The target is DELTA-stichotoxin-Hmg2a from Heteractis magnifica.

Target sequence: SAALAGTIIEGASLGFQILDKVLGELGKVSRKIAVGVDNESGGSWTALNAYFRSGTTDVILPEFVPNQKALLYSGRKDTGPVATGAVAAFAYYMSNGHTLGVMFSVPFDYNFYSNWWDVKVYSGKRRADQGMYEDMYYGNPYRGDNGWHQKNLGYGLRMKGIMTSAGEAILQIRISR

Starting binder: MKIKEKLYKVFEELNFKDVEIIGLRKKTEEDEETGELRHFLATKFKDSNGNELALGLEFSDEEKEEVEELVK

This is the structural model for those sequences.
């Protein structure tokens, strides 16, 4: 059967049940994340790239996300004798001419750090890179605290999202008008 | 190879430049498949831009005393 991560689904279907299935596709690893982003923005999105500061992914970002669809994505720790977290930013070019950036951090060691995430809209077309990651992580990110958060993104868009606090993390985001 | 040399080789392989180690501790995790304990030198560090990250370098029983001296 086909994997869920790297696909799109109906926006109304996005939730923890589907994201738990995405986590299950990654097997038994102590640091992993399932990501879902529901596009209720009124426009369409085209993938730019993902930048991993730490960890990796087994899938490619869904290339095209129409309005009222949700993308599914995932990340995980590296395997082997070097233990890492799953720490990244990814970017989508939106049909309004601007870029949606998403940042997540599932750290290796919770004695040093916590789960963090953020969503930001950047003017124009901008690929994810170290700068985009740093802008969000060292700006005003949200803690992965099992609680819902909301943010005005500018450009007539707003965000509502939640990230869980554990090493097998879920990040669920909805972008709307 | 000494555990500290292994650690700096890991930084090089991951393209972290001018690393400053700012914290070290032992961390033990149970292997989810086998149930055996895995021991890591948990390392908090800054890169050349001052950005912080942490990683764990697994060590063996033969390296235990060396690691304990490092985290003292």
């Amino acid at each position: 059967s086909a994997a869920l991560a790297g696909t799109i689904i109906e926006g109304a279907s996005l939730g923890f049940q589907i994201l738990d299935k995405v986590l299950g596709e990654l097997g038994k690893v102590s640091r992993k994340i399932a990501v879902g982003v529901d596009n209720e923005s009124g426009g369409s999105w085209t993938a730019l790239n993902a930048y991993f500061r730490s960890g990796t992914t087994d899938v490619i970002l869904p290339e095209f996300v129409p309005n009222q669809k949700a993308l599914l994505y995932s990340g995980r720790k590296d395997t082997g004798p070097v233990a890492t977290g799953a720490v990244a930013a990814f970017a989508y070019y939106m049909s309004n001419g601007h870029t949606l950036g998403v940042m997540f951090s599932v750290p290796f060691d919770y004695n040093f750090y916590s789960n963090w995430w953020d969503v930001k809209v950047y003017s124009g077309k901008r690929r994810a890179d170290q700068g985009m990651y740093e802008d969000m992580y060292y700006g005003n990110p949200y803690r992965g605290d099992n609680g819902w958060h909301q943010k005005n993104l500018g450009y007539g868009l707003r965000m509502k999202g939640i990230m869980t606090s554990a090493g097998e993390a879920i990040l669920q985001i909805r972008i709307s008008r | 190879m000494k555990i500290k040399e292994k650690l700096y080789k890991v930084f090089e392989e991951l393209n972290f430049k001018d690393v400053e180690i700012i914290g070290l501790r032992k961390k033990t995790e149970e292997d989810e498949e086998t149930g055996e304990l895995r021991h890591f030198l948990a390392t908090k560090f800054k890169d050349s831009n001052g950005n912080e990250l942490a990683l764990g370098l697994e060590f063996s029983d033969e390296e235990k005393e060396e690691v304990e001296e490092l985290v003292k």

Every structure here is a model, and every effect on binding is predicted rather than measured.

## Mutant 1: Gly56→Leu

Q: What happens when Gly56, in the binder's third strand, becomes leucine?

A: Computed binding goes down, so the starting design remains the baseline, the best design so far. Neither version has a reliable placement on the target, which leaves no contacts to compare. One possibility is that the site lacks room for a branched side chain.

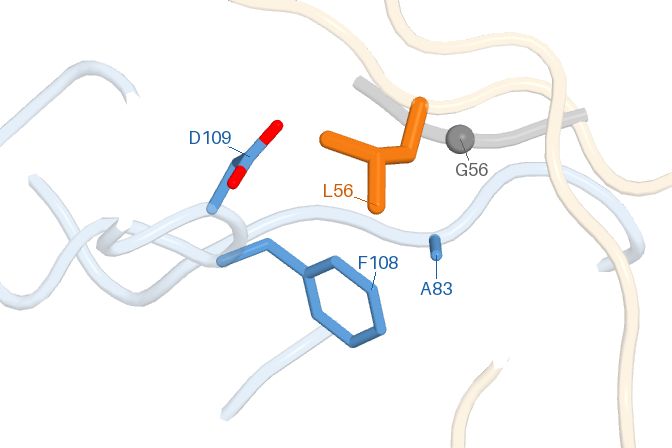
Gly56→Leu, with the old side chain in gray, the new one in orange, and target residues Ala83, Phe108 and Asp109 in blue. These views use one predicted model apiece and draw its polar contacts as dashes; the description keeps to bonds found in a majority of the models.

## Mutant 2: Gly56→Ala

Q: How does the smaller substitution Gly56→Ala fare?

A: It too is predicted to bind more weakly, and glycine stays. The binding geometry is still uncertain, but alanine adds only a methyl group, so this position may resist any side chain.

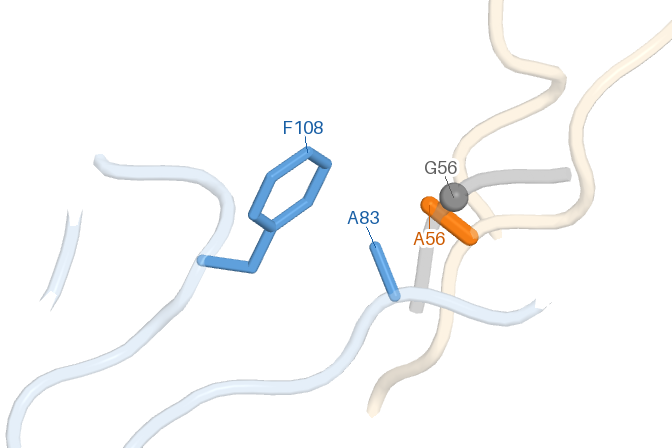
Gly56→Ala, with target residues Ala83 and Phe108.

## Mutant 3: Lys27→Phe

Q: What does Lys27→Phe do in the binder's first strand?

A: Computed binding is about the same, and the baseline stands. Trading a positive charge for an aromatic ring leaves the binder without a well-defined position on the target.

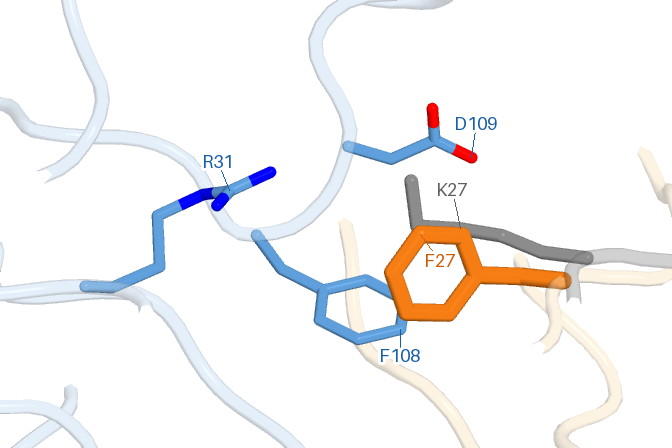
Lys27→Phe, with target residues Arg31, Phe108 and Asp109.

## Mutant 4: Glu32→Trp

Q: What if Glu32, in a binder loop, becomes tryptophan?

A: Computed binding probably goes down, and the substitution is dropped. A bulky ring system replaces an acid, but the modelled complexes are too uncertain to show why that might hurt.

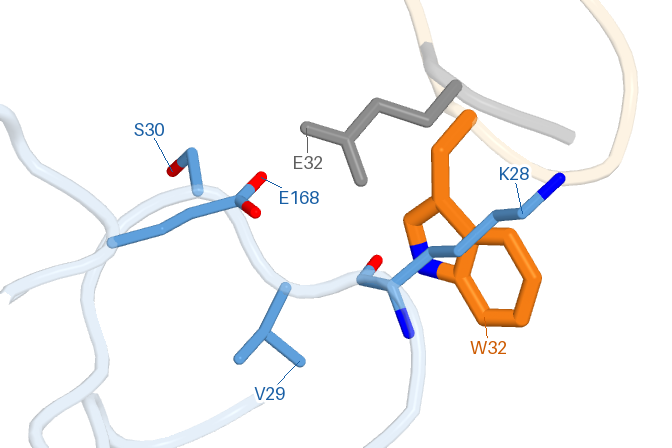
Glu32→Trp, with target residues Lys28, Val29, Ser30 and Glu168.

## Mutant 5: Asn51→Val

Q: How does the binder's third strand take Asn51→Val?

A: Predicted binding holds level, so asparagine stays. Valine generally suits strands, though it gives up the amide's ability to hydrogen bond. Neither version docks convincingly.

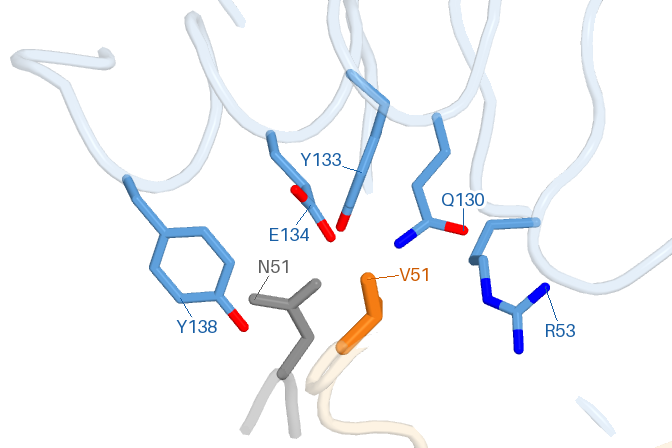
Asn51→Val, with target residues Arg53, Gln130, Tyr133, Glu134 and Tyr138.

## Mutant 6: Glu32→Tyr

Q: Back in the binder's loop, what comes of Glu32→Tyr?

A: Computed binding is essentially unchanged, and glutamate is retained. The binder's placement remains unresolved, and neither aromatic residue tried here offers a predicted advantage.

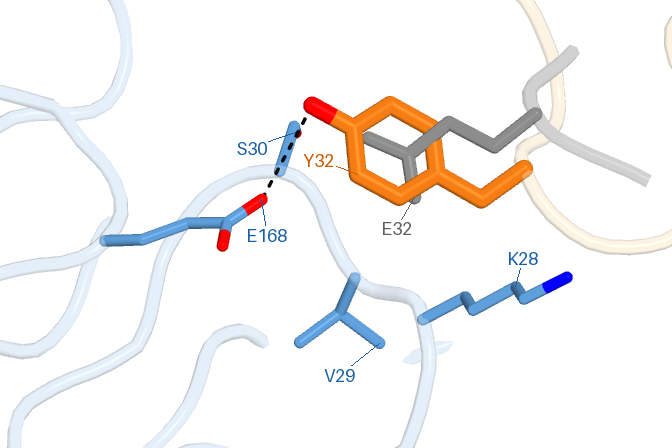
Glu32→Tyr, with target residues Lys28, Val29, Ser30 and Glu168.

## Mutant 7: Lys44→Val

Q: What is the effect of Lys44→Val in the binder's second strand?

A: It is expected to hurt, so the baseline is kept. Lysine's reach or charge may matter, since valine has neither, but there are no trustworthy contacts to check this against.

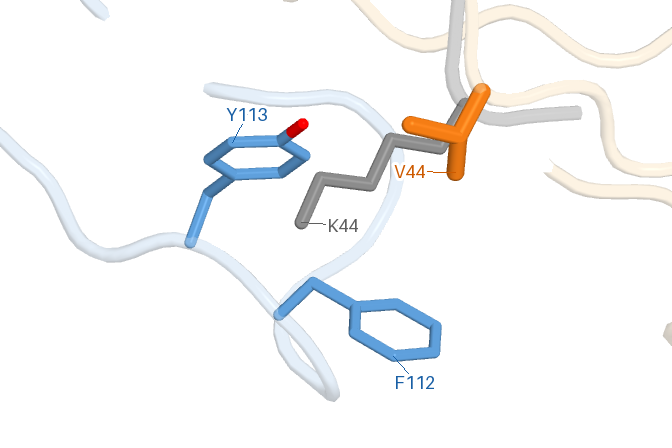
Lys44→Val, with target residues Phe112 and Tyr113.

## Mutant 8: Ala42→Asp

Q: On the same strand, what does Ala42→Asp do?

A: The mutant is predicted to bind more weakly and is set aside. A carboxylate can be costly to bury or to place near another acid, although without a dependable model of the complex that is conjecture.

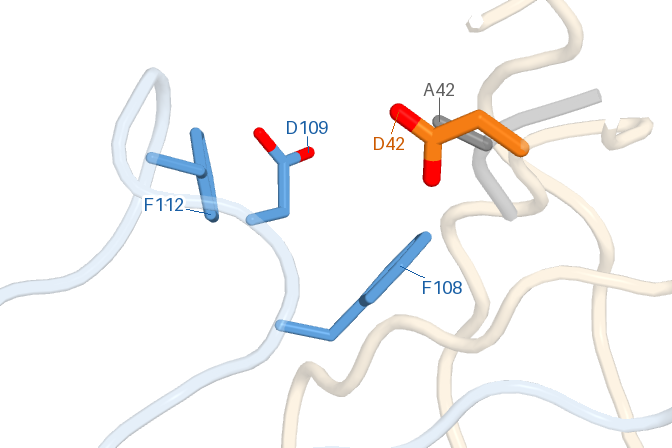
Ala42→Asp, with target residues Phe108, Asp109 and Phe112.

## Mutant 9: Ala42→Ser

Q: And what does Ala42→Ser do?

A: Computed binding goes up, making this the new baseline. The alanine version had no settled placement, whereas binder Ser42 forms a hydrogen bond to target Asp109.

A small, neutral hydrogen bond donor seems to suit that acidic partner. This would also account for the other variants: alanine's side chain cannot donate, and aspartate would face a like charge.

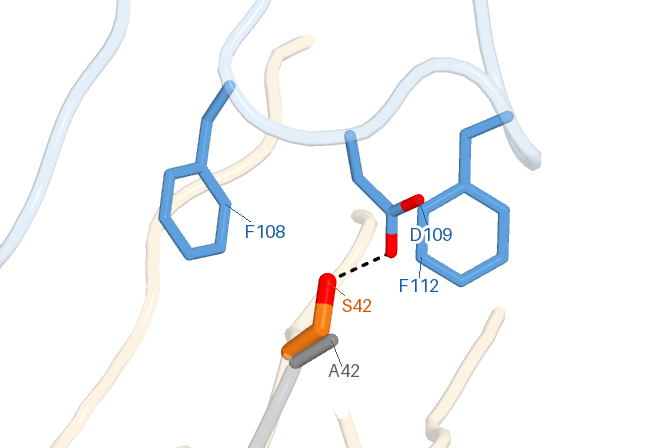
Ala42→Ser, with target residues Phe108, Asp109 and Phe112.

## Mutant 10: Phe16→Tyr

Q: With Ser42 in place, how does Phe16→Tyr in a binder loop fare?

A: The modelled interface improves slightly, and Tyr16 joins the baseline. Phenylalanine only grazes target Arg53, while tyrosine hydrogen bonds to that residue's backbone. The added hydroxyl likely turns a marginal contact into a specific one while preserving the ring.

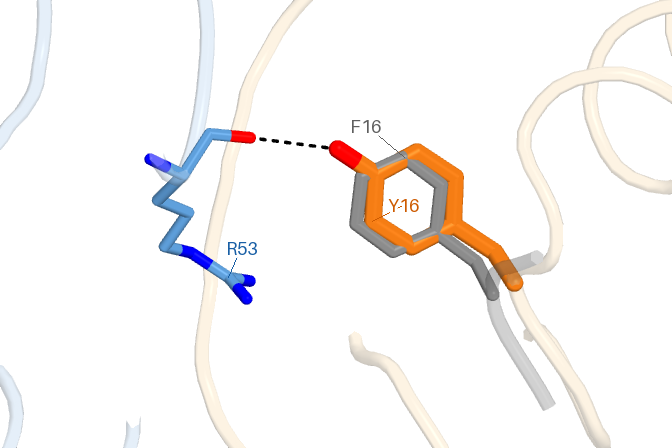
Phe16→Tyr, with target residue Arg53.

## Mutant 11: Gly23→Ala

Q: What follows from Gly23→Ala in the binder's first strand?

A: Computed binding goes down a little, so glycine stays. Alanine rests against target Phe112, which glycine hardly reaches, but contacts shift elsewhere too.

Binder Glu29 gains a hydrogen bond to target Ser30, and binder Arg38 gains one to the backbone of target Thr79. Binder Glu52 now bonds to target Tyr113 through its backbone instead of its side chain. Meanwhile, binder Asn51 and Leu53 lose their packing against target Glu134 and Ser54, respectively. The methyl group may nudge the binder into a marginally poorer fit.

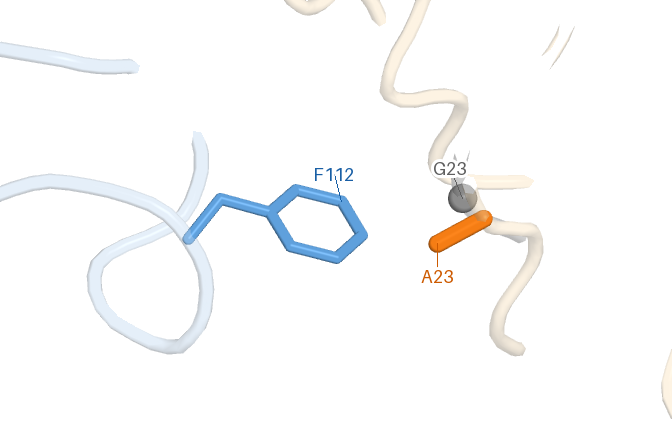
Gly23→Ala, with target residue Phe112.

## Mutant 12: Asp47→Glu

Q: What happens with Asp47→Glu in the binder's second strand?

A: This mutant is predicted to bind far more tightly and becomes the baseline, keeping Ser42 and Tyr16. Both acids form a salt bridge with target Arg53. The new contacts appear nearby, where binder Asn49 hydrogen bonds to target Glu134, and the backbone of binder Glu52 to target Arg53.

Glutamate is one methylene longer, which plausibly lets it hold the salt bridge while its neighbours settle into bonding range.

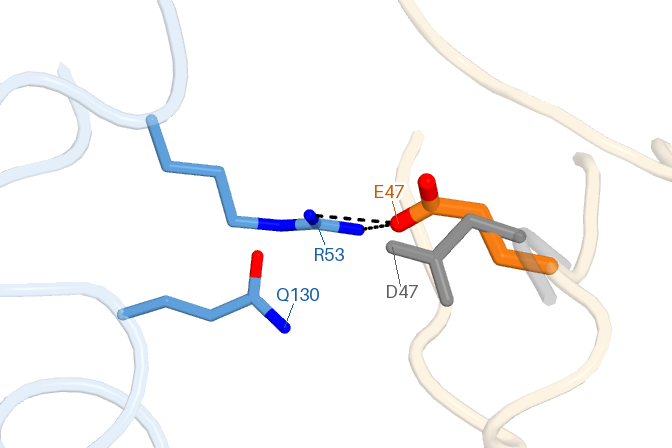
Asp47→Glu, with target residues Arg53 and Gln130.

## Mutant 13: Thr43→Leu

Q: How does that same strand respond to Thr43→Leu?

A: The modelled interface deteriorates sharply, and the substitution is discarded. Either residue only brushes target Phe112. Elsewhere, binder Leu55 gains packing against target Thr84, while binder Arg25 loses its packing against target Asp109.

These small shifts do not readily explain so large a drop. Threonine's β-branched shape may support the strand in a way that the bulkier leucine does not.

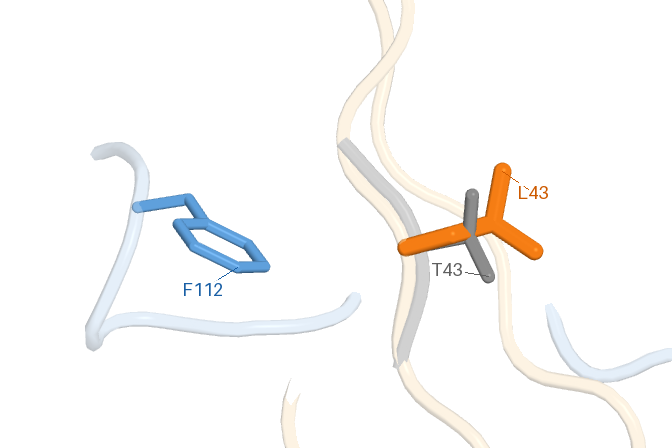
Thr43→Leu, with target residue Phe112.

## Mutant 14: Glu58→Val

Q: What does Glu58→Val do in the binder's third strand?

A: Predicted binding hardly moves, and the baseline keeps glutamate. Both residues lie against target Pro81 and share a backbone-to-backbone hydrogen bond with it, which may be why the side chain matters little. An unfavorable approach between binder Glu32 and target Glu168 disappears, with no evident benefit.

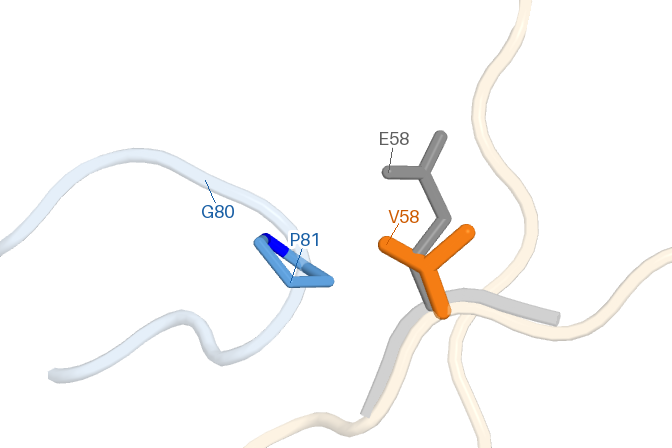
Glu58→Val, with target residues Gly80 and Pro81.

## Mutant 15: Gly56→Ser

Q: On the current baseline, what is the effect of Gly56→Ser?

A: Computed binding falls steeply, so glycine is retained. The main-chain hydrogen bond with target Ala83 survives, and serine adds packing against target Phe108.

Other contacts rearrange, however. Binder Glu29 moves its salt bridge from target Lys77 to target Arg31 and meets target Phe108, while binder Arg38 ends up near the like charge of target Lys77. Binder Tyr16 loses its bond to target Arg53, and binder Arg25 its packing against target Asp109. Since leucine and alanine also fared worse on the starting design, the likely lesson is that any side chain here disturbs a close fit between backbones.

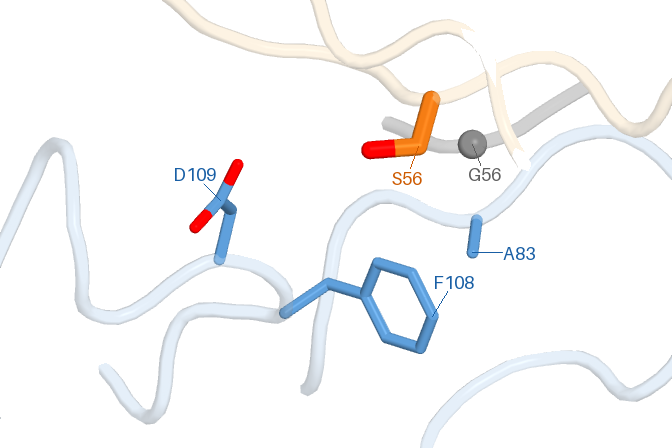
Gly56→Ser, with target residues Ala83, Phe108 and Asp109.

## Mutant 16: Lys27→Phe

Q: How does Lys27→Phe fare now that the baseline has changed?

A: Once again computed binding is about level, and lysine stays. Binder Lys27 sits against target Phe108 and Asp109, but also near the positive charge of target Arg31. Phenylalanine removes that repulsion and keeps only the Phe108 contact.

Hydrogen bonds from binder Tyr16 to target Arg53 and from binder Asn49 to target Glu134 are also lost, so the gains and losses may cancel.

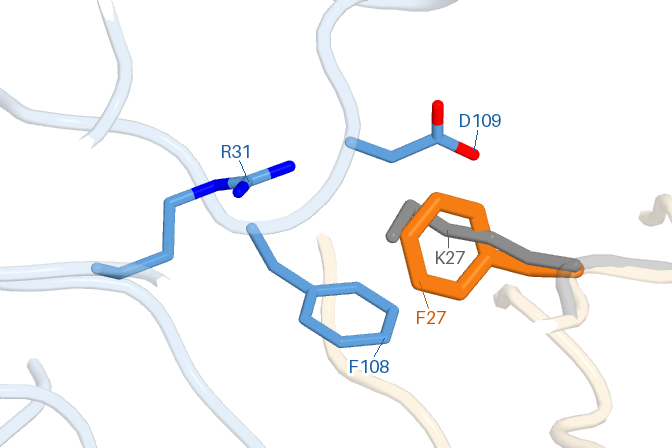
Lys27→Phe, with target residues Arg31, Phe108 and Asp109.

## The resulting design

The best design is mutant 12, which carries Phe16→Tyr, Ala42→Ser and Asp47→Glu. It is predicted to bind far more tightly than the starting design, and its interface is modelled with confidence.

Final sequence: MKIKEKLYKVFEELNYKDVEIIGLRKKTEEDEETGELRHFLSTKFKESNGNELALGLEFSDEEKEEVEELVK

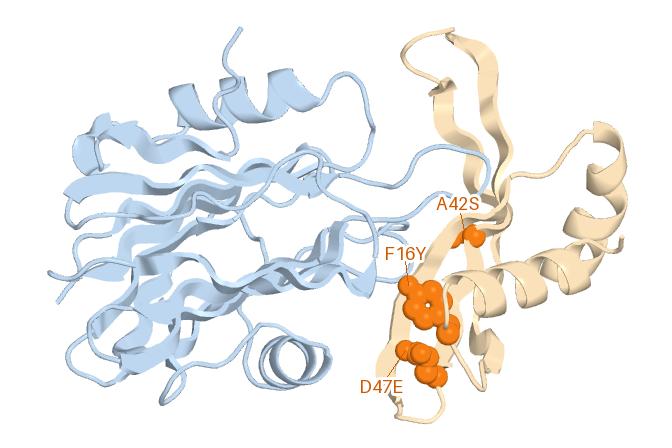
The final complex, with the target in pale blue, the binder in pale orange, and the side chains that differ from the start as orange spheres.

## What this target wants from a binder

The predictions favor well-placed polar groups around two target residues, Asp109 and Arg53. Asp109 pairs with a small, neutral donor at binder position 42 and forms a salt bridge with binder Arg25. Arg53 is best served by the longer acid, glutamate, at binder position 47, with a smaller benefit from tyrosine at 16. Nearby, the amides of binder Asn49 and Asn51 hydrogen bond to target Glu134.

The models also favor close backbone pairing of binder Gly56 and Glu58 with target Ala83 and Pro81, respectively. Position 56 does best as glycine, while 58 accepts glutamate or valine. The target's aromatic residues are covered by rings and long side chains: binder Phe40 lies against target Phe108, and binder Lys44 against target Phe112 and Tyr113.

The predictions argue against a side chain at binder position 56, aspartate at 42, leucine at 43, valine at 44 and, more mildly, alanine at 23. Aromatic residues at 27 or 32 and valine at 51 bring no computed gain. Among the substitutions tried, small adjustments to polar contacts do more for predicted binding than added hydrophobic bulk.